Shaping a nanobody to a helical site on a squalene cyclase domain

The site poses a problem of mixed chemistry: a tryptophan, a phenylalanine and other greasy side chains lie among histidines, acids and arginines. A binder has to cover the nonpolar surface without leaving polar groups stranded. The target is a squalene cyclase N-terminal domain-containing protein from a marine sediment metagenome, and the binder is a 124-residue nanobody. All structures and outcomes here are computed predictions, plausible but unchecked by experiment.

Target sequence: MKALLDLLTERQRQSGMWSADHDDGHTSQDWDRFIRCRLDEFYSDNPGGGTTPERRRRELMIHIAALALAALEADDRGGLAMRT

Starting nanobody: EVQLVESGGGLVRAGGSLRLSCAASLRSFNLSAYALGWFRQDPGKEREFVAAISLINGRPSYPDSVKGRFTISKDNARNAVYLQMNNLKPEDTAVYYCAVFDMYFYNPNDFAYWGQGTQVTVSS

Predicted starting complex, target first:
Amino acid sequence: MKALLDLLTERQRQSGMWSADHDDGHTSQDWDRFIRCRLDEFYSDNPGGGTTPERRRRELMIHIAALALAALEADDRGGLAMRT
Amino acid sequence: EVQLVESGGGLVRAGGSLRLSCAASLRSFNLSAYALGWFRQDPGKEREFVAAISLINGRPSYPDSVKGRFTISKDNARNAVYLQMNNLKPEDTAVYYCAVFDMYFYNPNDFAYWGQGTQVTVSS
């Protein structure tokens, strides 16, 4: 329950900034790039304030899951998320 | 290295207009996962999102508080963005910051790069 709620909370925050039309234009390679960038930044040793290593790891997992969910939502709308 | 230089702030009467500029030097930077845009901050408050442009596809994003009044645009040749602010209200008074930030995971405490800020003051 908590993990799903944390995931949906993050998706809500993201969707408040970027529209469905924005997301629908991203290809599978774009979504892969977003996920890869998130991993690269995590290992760049540039943490936000007030964050412990364990909390940073959980936030990373939530962010990656939210990106995957956004790609699926875009695919459900008929967007480009499954196109290469 | 990323450098962000803001300009165009100032004092204007309510109903007036200002245009902010942000010149970005974006060497050795994978831009496709990032947005370039503007946040603003009242004293004692967290920074508030104002406008951004997606660097992968050029689409803008605005919160409801400025939608229809503010327009962001990008000069691709110069990696510069402009914020046209029309019909300004006293509540638009703030320090405005240019930022390059992760498109999907923007948190004021986690932003990669910020400008120094420019003051916008809207008098009644």

Numbering runs sequentially along each chain, not by an antibody scheme. Substitutions are always in the binder, and each variant is built on and compared with the baseline, the best design so far.

1. R59I + M103E + F105S. In CDR2, R59 lies against target D21 and H22. In CDR3, M103 covers target W18, H22 and F34, while F105 meets target R38, H63 and L67. In summary, the prediction is a large improvement, and this becomes the baseline. The pose shifts, I59 keeps the arginine's partners, E103 hydrogen-bonds to target H22 and H26, and S105 to target E41. Pairing a carboxylate with the histidines plausibly helps, though the credit cannot be divided.

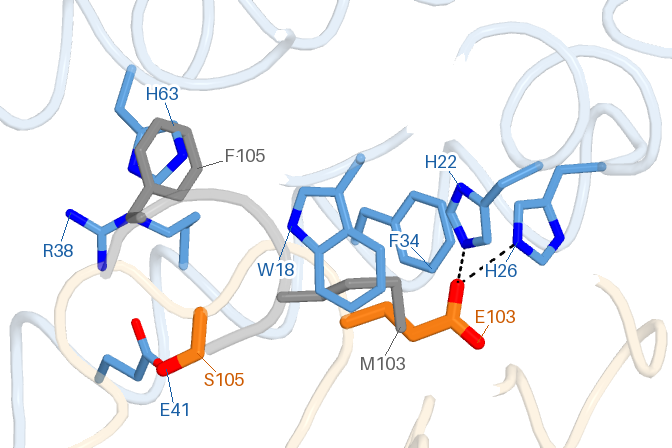
M103E and F105S near target W18, H22, H26 and E41, with old side chains gray, new ones orange and target residues blue. Each close-up shows one of several predicted models, with close polar atoms joined by dashes; the text follows the consensus of the predictions, so the two can differ.

2. S54H + Y106K. S54 only grazes target H22 and H26; Y106 rests against target R38 and H63 and hydrogen-bonds to E41 and E59 there. Under these substitutions, the modelled interface becomes much weaker, so the baseline stays. H54 reaches both histidines, but K106 hardly engages anything. Lost contact at 106 or crowding at 54 could be responsible.

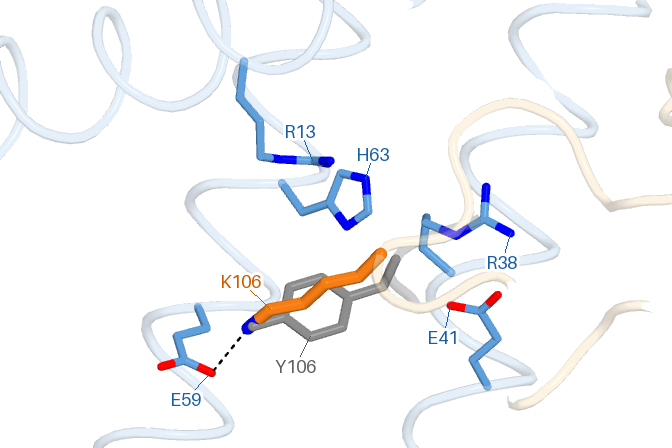
Y106K with target R38, E41, E59 and H63.

3. N57H + F111N. N57 touches target H26 and hydrogen-bonds to the target backbone at H22 and G25; F111 leans on target E41. Where both are replaced, predicted affinity drops steeply. N111 bonds to E41, but H57 retains only the H26 contact, suggesting that a ring cannot reproduce the amide's backbone bonds.

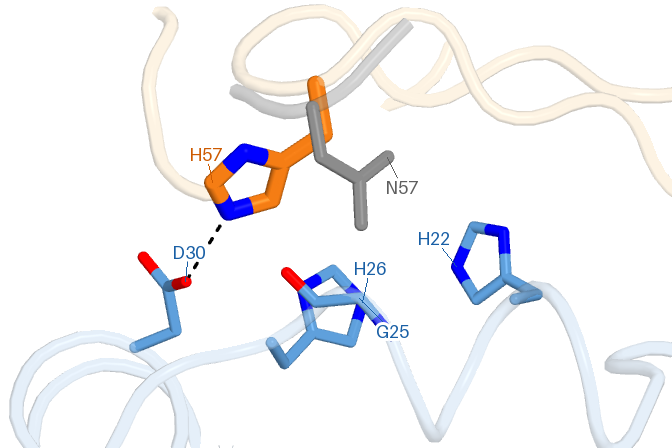
N57H with target H22, G25 and H26.

4. N57R + S105D + F111Y. N57 holds the target backbone, while S105 and F111 both contact target E41. Together these are expected to lower affinity greatly. R57 trades the backbone bonds for a hydrogen bond to target T27 and a salt bridge to target D30, apparently a poor exchange. D105 bonds through its backbone to target R13 but sits near the like-charged E41, and Y111 extends to target P47.

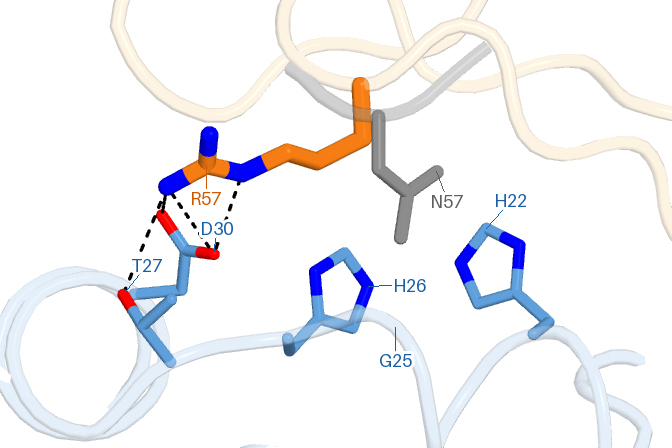
N57R with target H22, G25, T27 and D30.

5. S61R + F101I + F111V. S61 touches target W18 and bonds to the target's S19 backbone; F101 covers target M17 and W18, and F111 meets target E41. Honestly, this mutant looks like a long step backward in the model. No reliable placement emerges, so there are no new contacts to read. Arginine may simply be too large for the serine's space.

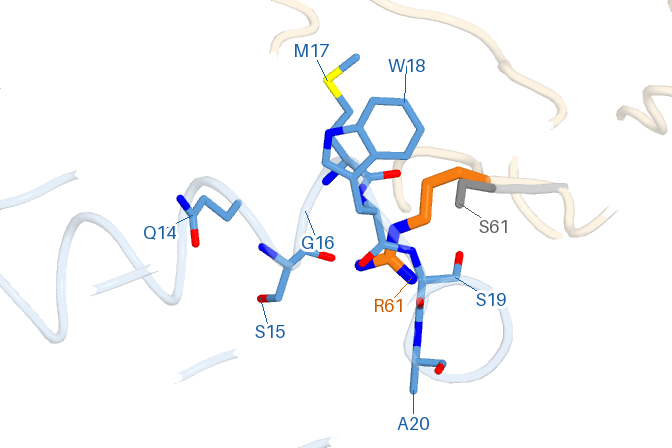
S61R laid onto the baseline pose, with target M17, W18 and S19.

6. I59P + F111A. I59 sits against target D21 and H22, and F111 against target E41. This pair, we should note, sharply weakens predicted affinity. P59 keeps its partners, but A111 has no lasting contact, the pose shifts, and binder N57 and S61 lose their bonds to the target backbone at H22 and S19. Proline may distort CDR2.

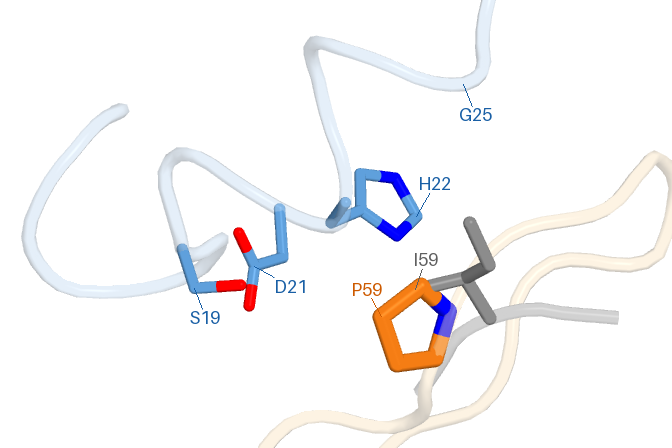
I59P with target S19, D21 and H22.

7. S32E + E103H. S32 in CDR1 brushes target R33 and C37; E103 lies against target W18 and F34 and bonds to the target histidines H22 and H26. The computed verdict is a major setback. The model cannot place this variant with confidence. Histidine is probably a poor stand-in for the carboxylate, although E32 may contribute.

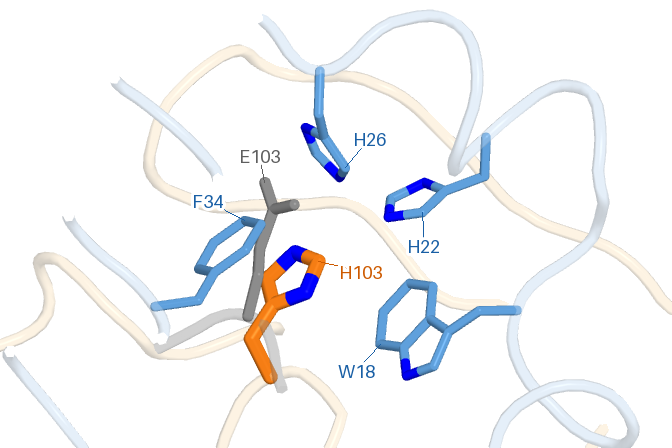
E103H with target W18, H22, H26 and F34.

8. I56T + I59V + E103M. I56 contacts target H26 and D30, I59 target D21 and H22, and E103 bonds to both those histidines. With these changes the interface is predicted to be far weaker. Again no trustworthy pose results. Restoring methionine removes the side chain's hydrogen-bonding ability, which fits a role for glutamate, but both isoleucines also shrink.

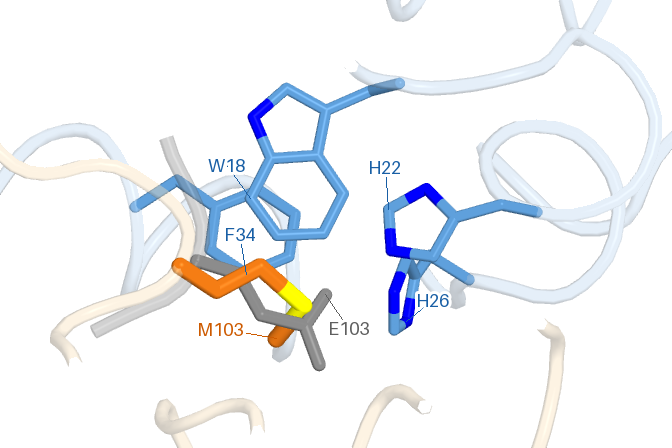
E103M laid onto the baseline pose, with target W18, H22, H26 and F34.

9. S54R + F101A + N107L. S54 skims target H22 and H26, F101 covers target M17 and W18, and N107 is marginally in touch with target E41. Where these are made, modelled affinity falls a long way. The binding mode is left uncertain. Added bulk at 54 and the missing ring at 101 are both plausible causes.

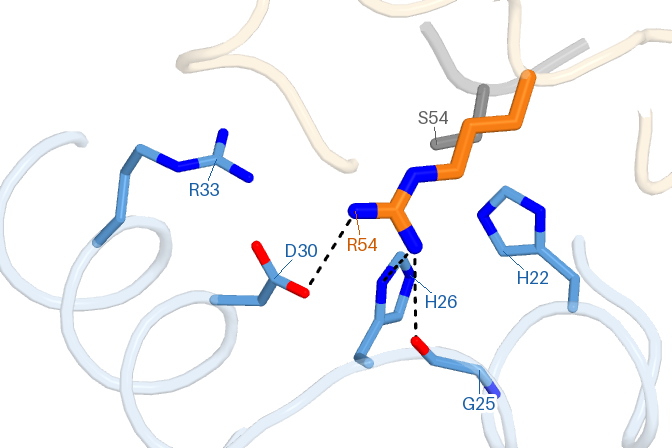
S54R with target H22, G25, H26 and D30.

10. A33T + D102K. Binder A33 touches target R33 and F34; D102 touches target C37, close to the like charge of target E41. The pair is expected to raise affinity and becomes the baseline. T33 keeps the same partners, while K102 forms a salt bridge with E41. Turning repulsion into attraction is the likeliest explanation, though it is not tested alone.

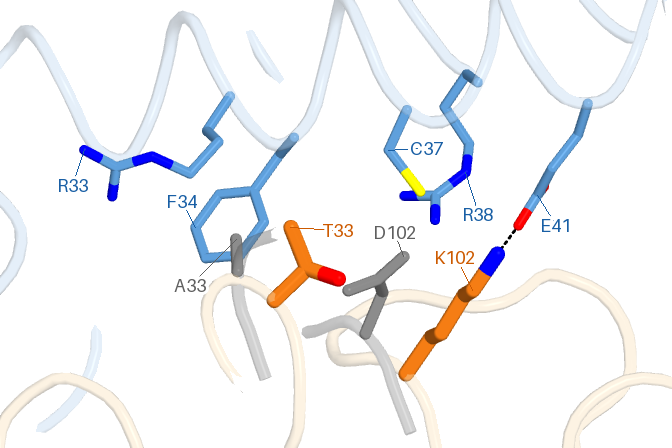
A33T and D102K with target R33, F34, C37 and E41.

11. S32F + S61A. S32 scarcely reaches target R33; S61 touches target W18 and bonds to the target's S19 backbone. Frankly, the prediction looks much worse, and the baseline stands. F32 settles against R33 and A61 adds target H22, but the S19 bond goes, as does binder N57's bond to H22. Extra nonpolar contact apparently does not repay those losses.

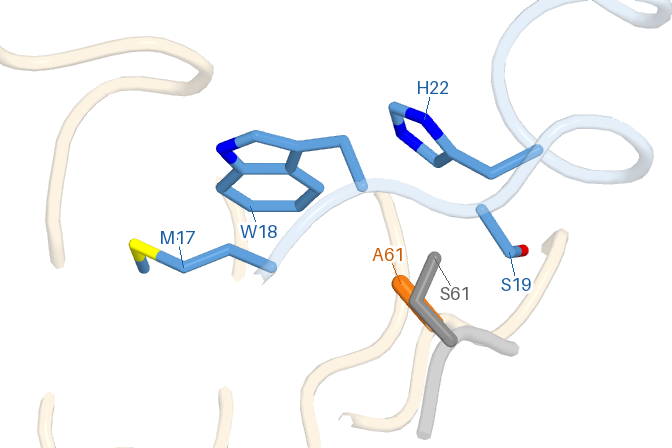
S61A with target W18, S19 and H22.

12. S54L + K102Q. S54 is lightly in contact with target H22 and H26, while K102 touches target C37 and pairs with target E41. Of note, predicted affinity weakens greatly. The model finds no convincing arrangement. Glutamine cannot make the salt bridge, and leucine may crowd the histidines; either could matter.

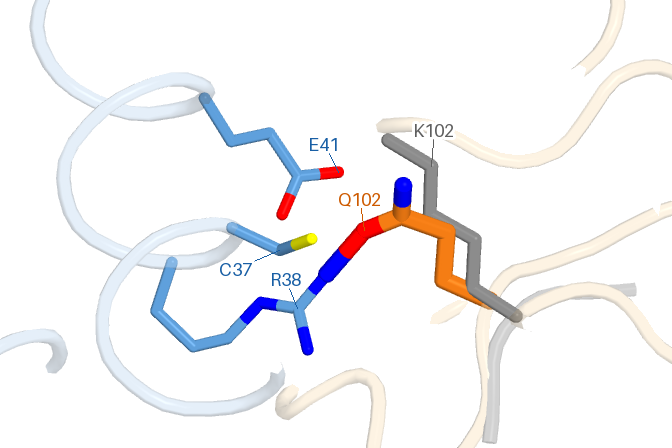
K102Q with target C37, R38 and E41.

13. N57R + Y106F. N57 bonds to target H26 and the backbone of target H22 and G25. Y106 lies along target E10, E59 and H63, bonding to the backbone of the latter two. In sum, a large predicted setback. R57 again swaps backbone bonds for target T27 and D30, now near the positive target R33, and F106 keeps only nonpolar contacts. The recurring loss at 57 is the stronger suspect.

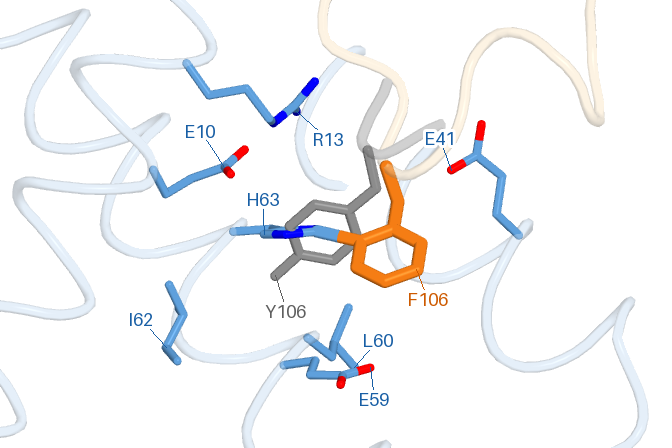
Y106F with target E10, E59 and H63.

14. S61T + Y104H. S61 meets target W18 and S19. Y104 sits among target Q14, W18, H22, H26, W31, F34 and L67, and hydrogen-bonds to target D23. Under this pair the computed interface weakens, though not drastically. T61 preserves the S19 bond, and H104 keeps D23 and most neighbors but loses H22 and H26. The smaller ring probably fills the pocket less well.

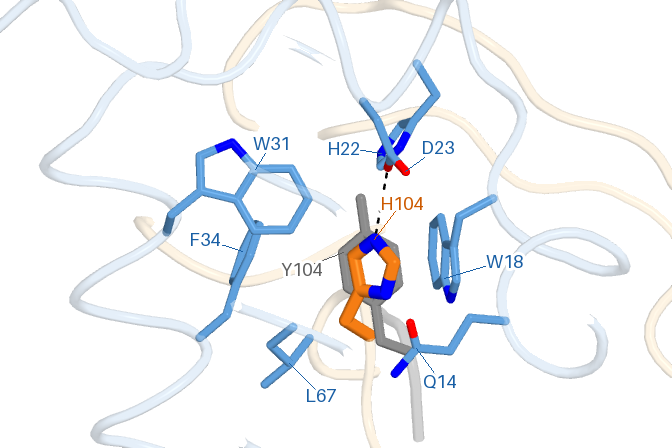
Y104H with target W18, H22, D23, W31, F34 and L67.

15. S105D + Y106P. S105 bonds through its backbone to target R13; Y106 spans target E10, E59 and H63. Where both are changed, predicted affinity climbs, giving a new baseline. D105 keeps the R13 bond but lies near the negative target E41, and P106 touches only H63. The contacts do not explain the gain, though proline might stiffen CDR3 in a useful shape. S105D also appeared in variant 4, so its company evidently matters.

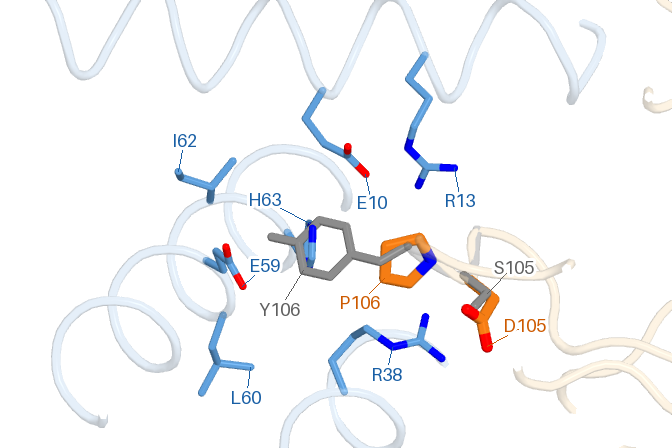
Y106P and S105D with target R13, E59 and H63.

16. S61I + K102G. S61 contacts target W18 and the target's S19 backbone; K102 lies against target C37 and pairs with target E41. These are expected to lower affinity substantially. I61 reaches target H22 but cannot make the hydroxyl's bond, and G102 merely brushes W18. Giving up both polar anchors is the likely cost.

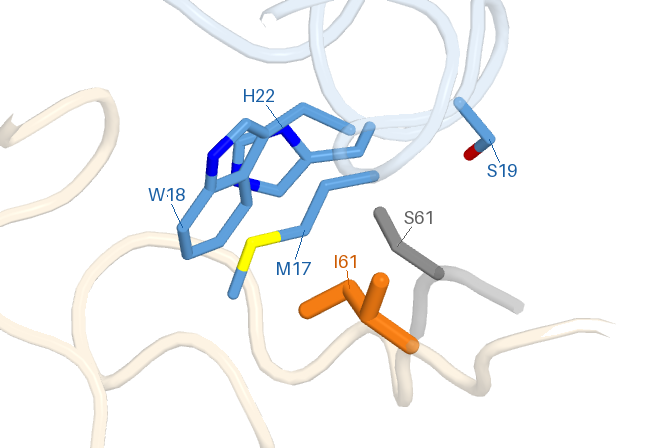
S61I with target M17, W18, S19 and H22.

17. A35M + Y104Q. A35 touches target W18, and Y104 fills the pocket beside it, bonded to target D23. Honestly, the modelled mutant looks far poorer. M35 extends to target H22, while Q104 keeps the D23 bond but loses target Q14, H22, H26 and F34. That bond seems insufficient without the ring, though the methionine may also intrude.

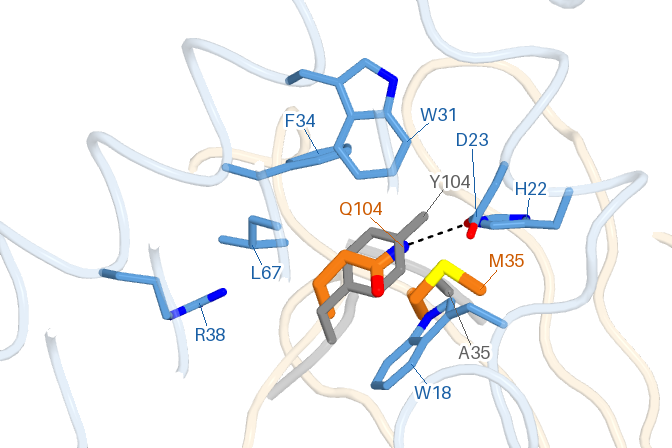
Y104Q and A35M with target W18, H22, D23, W31 and F34.

18. S54A + N57W + I59W. S54 grazes target H22 and H26, N57 bonds to H26 and the neighboring target backbone, and I59 meets target D21 and H22. Note that predicted affinity weakens markedly. A54 contributes little; both tryptophans find target surface, but N57's hydrogen bonds vanish and binder I56 loses target H26 and F34. The large rings probably displace a well-fitted loop.

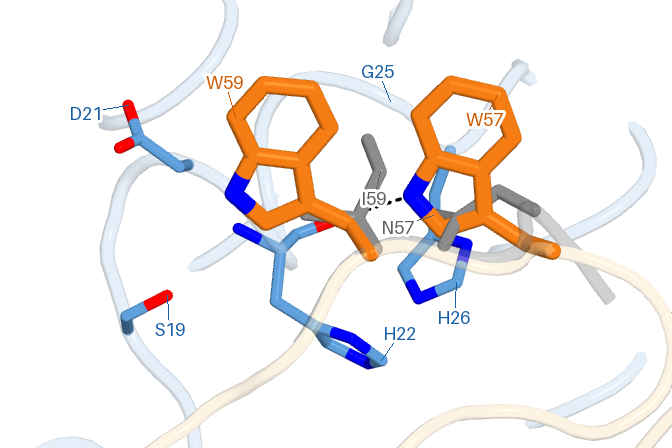
N57W and I59W with target D21, H22, G25 and H26.

19. Y104R + D105Y. Y104 occupies the pocket lined by target W18, W31, F34 and L67; D105 bonds to target R13 and lies near target E41. The predicted result is a severe setback. R104 forms a salt bridge with target D23, but loses target H22 and H26 and approaches the positive target R11. Y105 rests against E41. A charge seems a poor replacement for the ring in this largely nonpolar pocket.

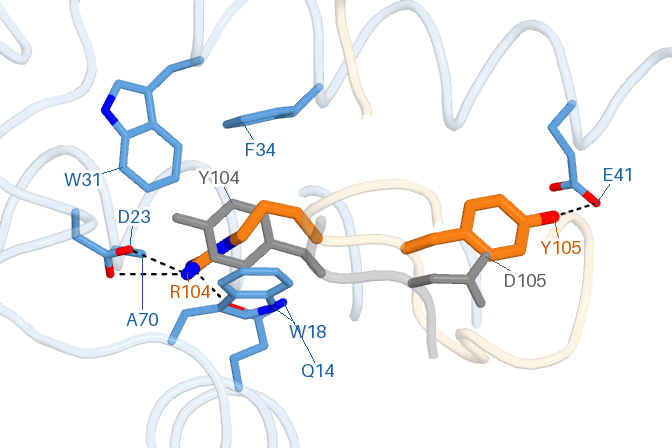
Y104R and D105Y with target W18, D23, W31, F34 and E41.

The best design overall is variant 15, which carries A33T + R59I + D102K + M103E + F105D + Y106P relative to the start. It is predicted to bind far better than the starting nanobody, with a confidently modelled interface.

Final nanobody: EVQLVESGGGLVRAGGSLRLSCAASLRSFNLSTYALGWFRQDPGKEREFVAAISLINGIPSYPDSVKGRFTISKDNARNAVYLQMNNLKPEDTAVYYCAVFKEYDPNPNDFAYWGQGTQVTVSS

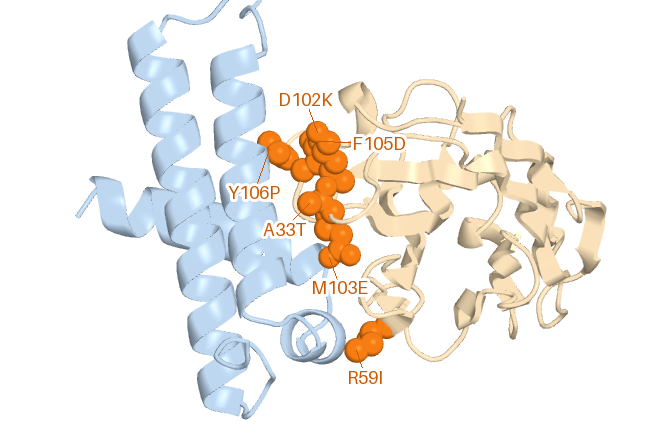
The final complex, with the target pale blue, the binder pale orange and side chains that differ from the start as orange spheres.

The predictions favor an aromatic anchor ringed by well-matched polar groups, with the caveat that every variant changed several positions at once. Binder Y104 is the anchor, filling the pocket of target W18, W31, F34 and L67 while bonding to target D23. Beside it, the model prefers glutamate at 103 for target H22 and H26, and lysine at 102 for target E41. Binder A35, A52 and F101 help cover target W18, and T33 meets target R33 and F34. Aspartate at 105 and proline at 106 are favored as a pair, for reasons that remain unclear.

In CDR2, the predictions favor compact polar residues that reach the target backbone: asparagine at 57 for H22 and G25, and serine at 61 for S19. Isoleucines at 56 and 59 supply the surrounding packing. They argue against bulk at 54, 57 or 61, against removing the hydroxyl at 61 or the charges at 102 and 103, and against replacing Y104, even where the substitute offers a new salt bridge.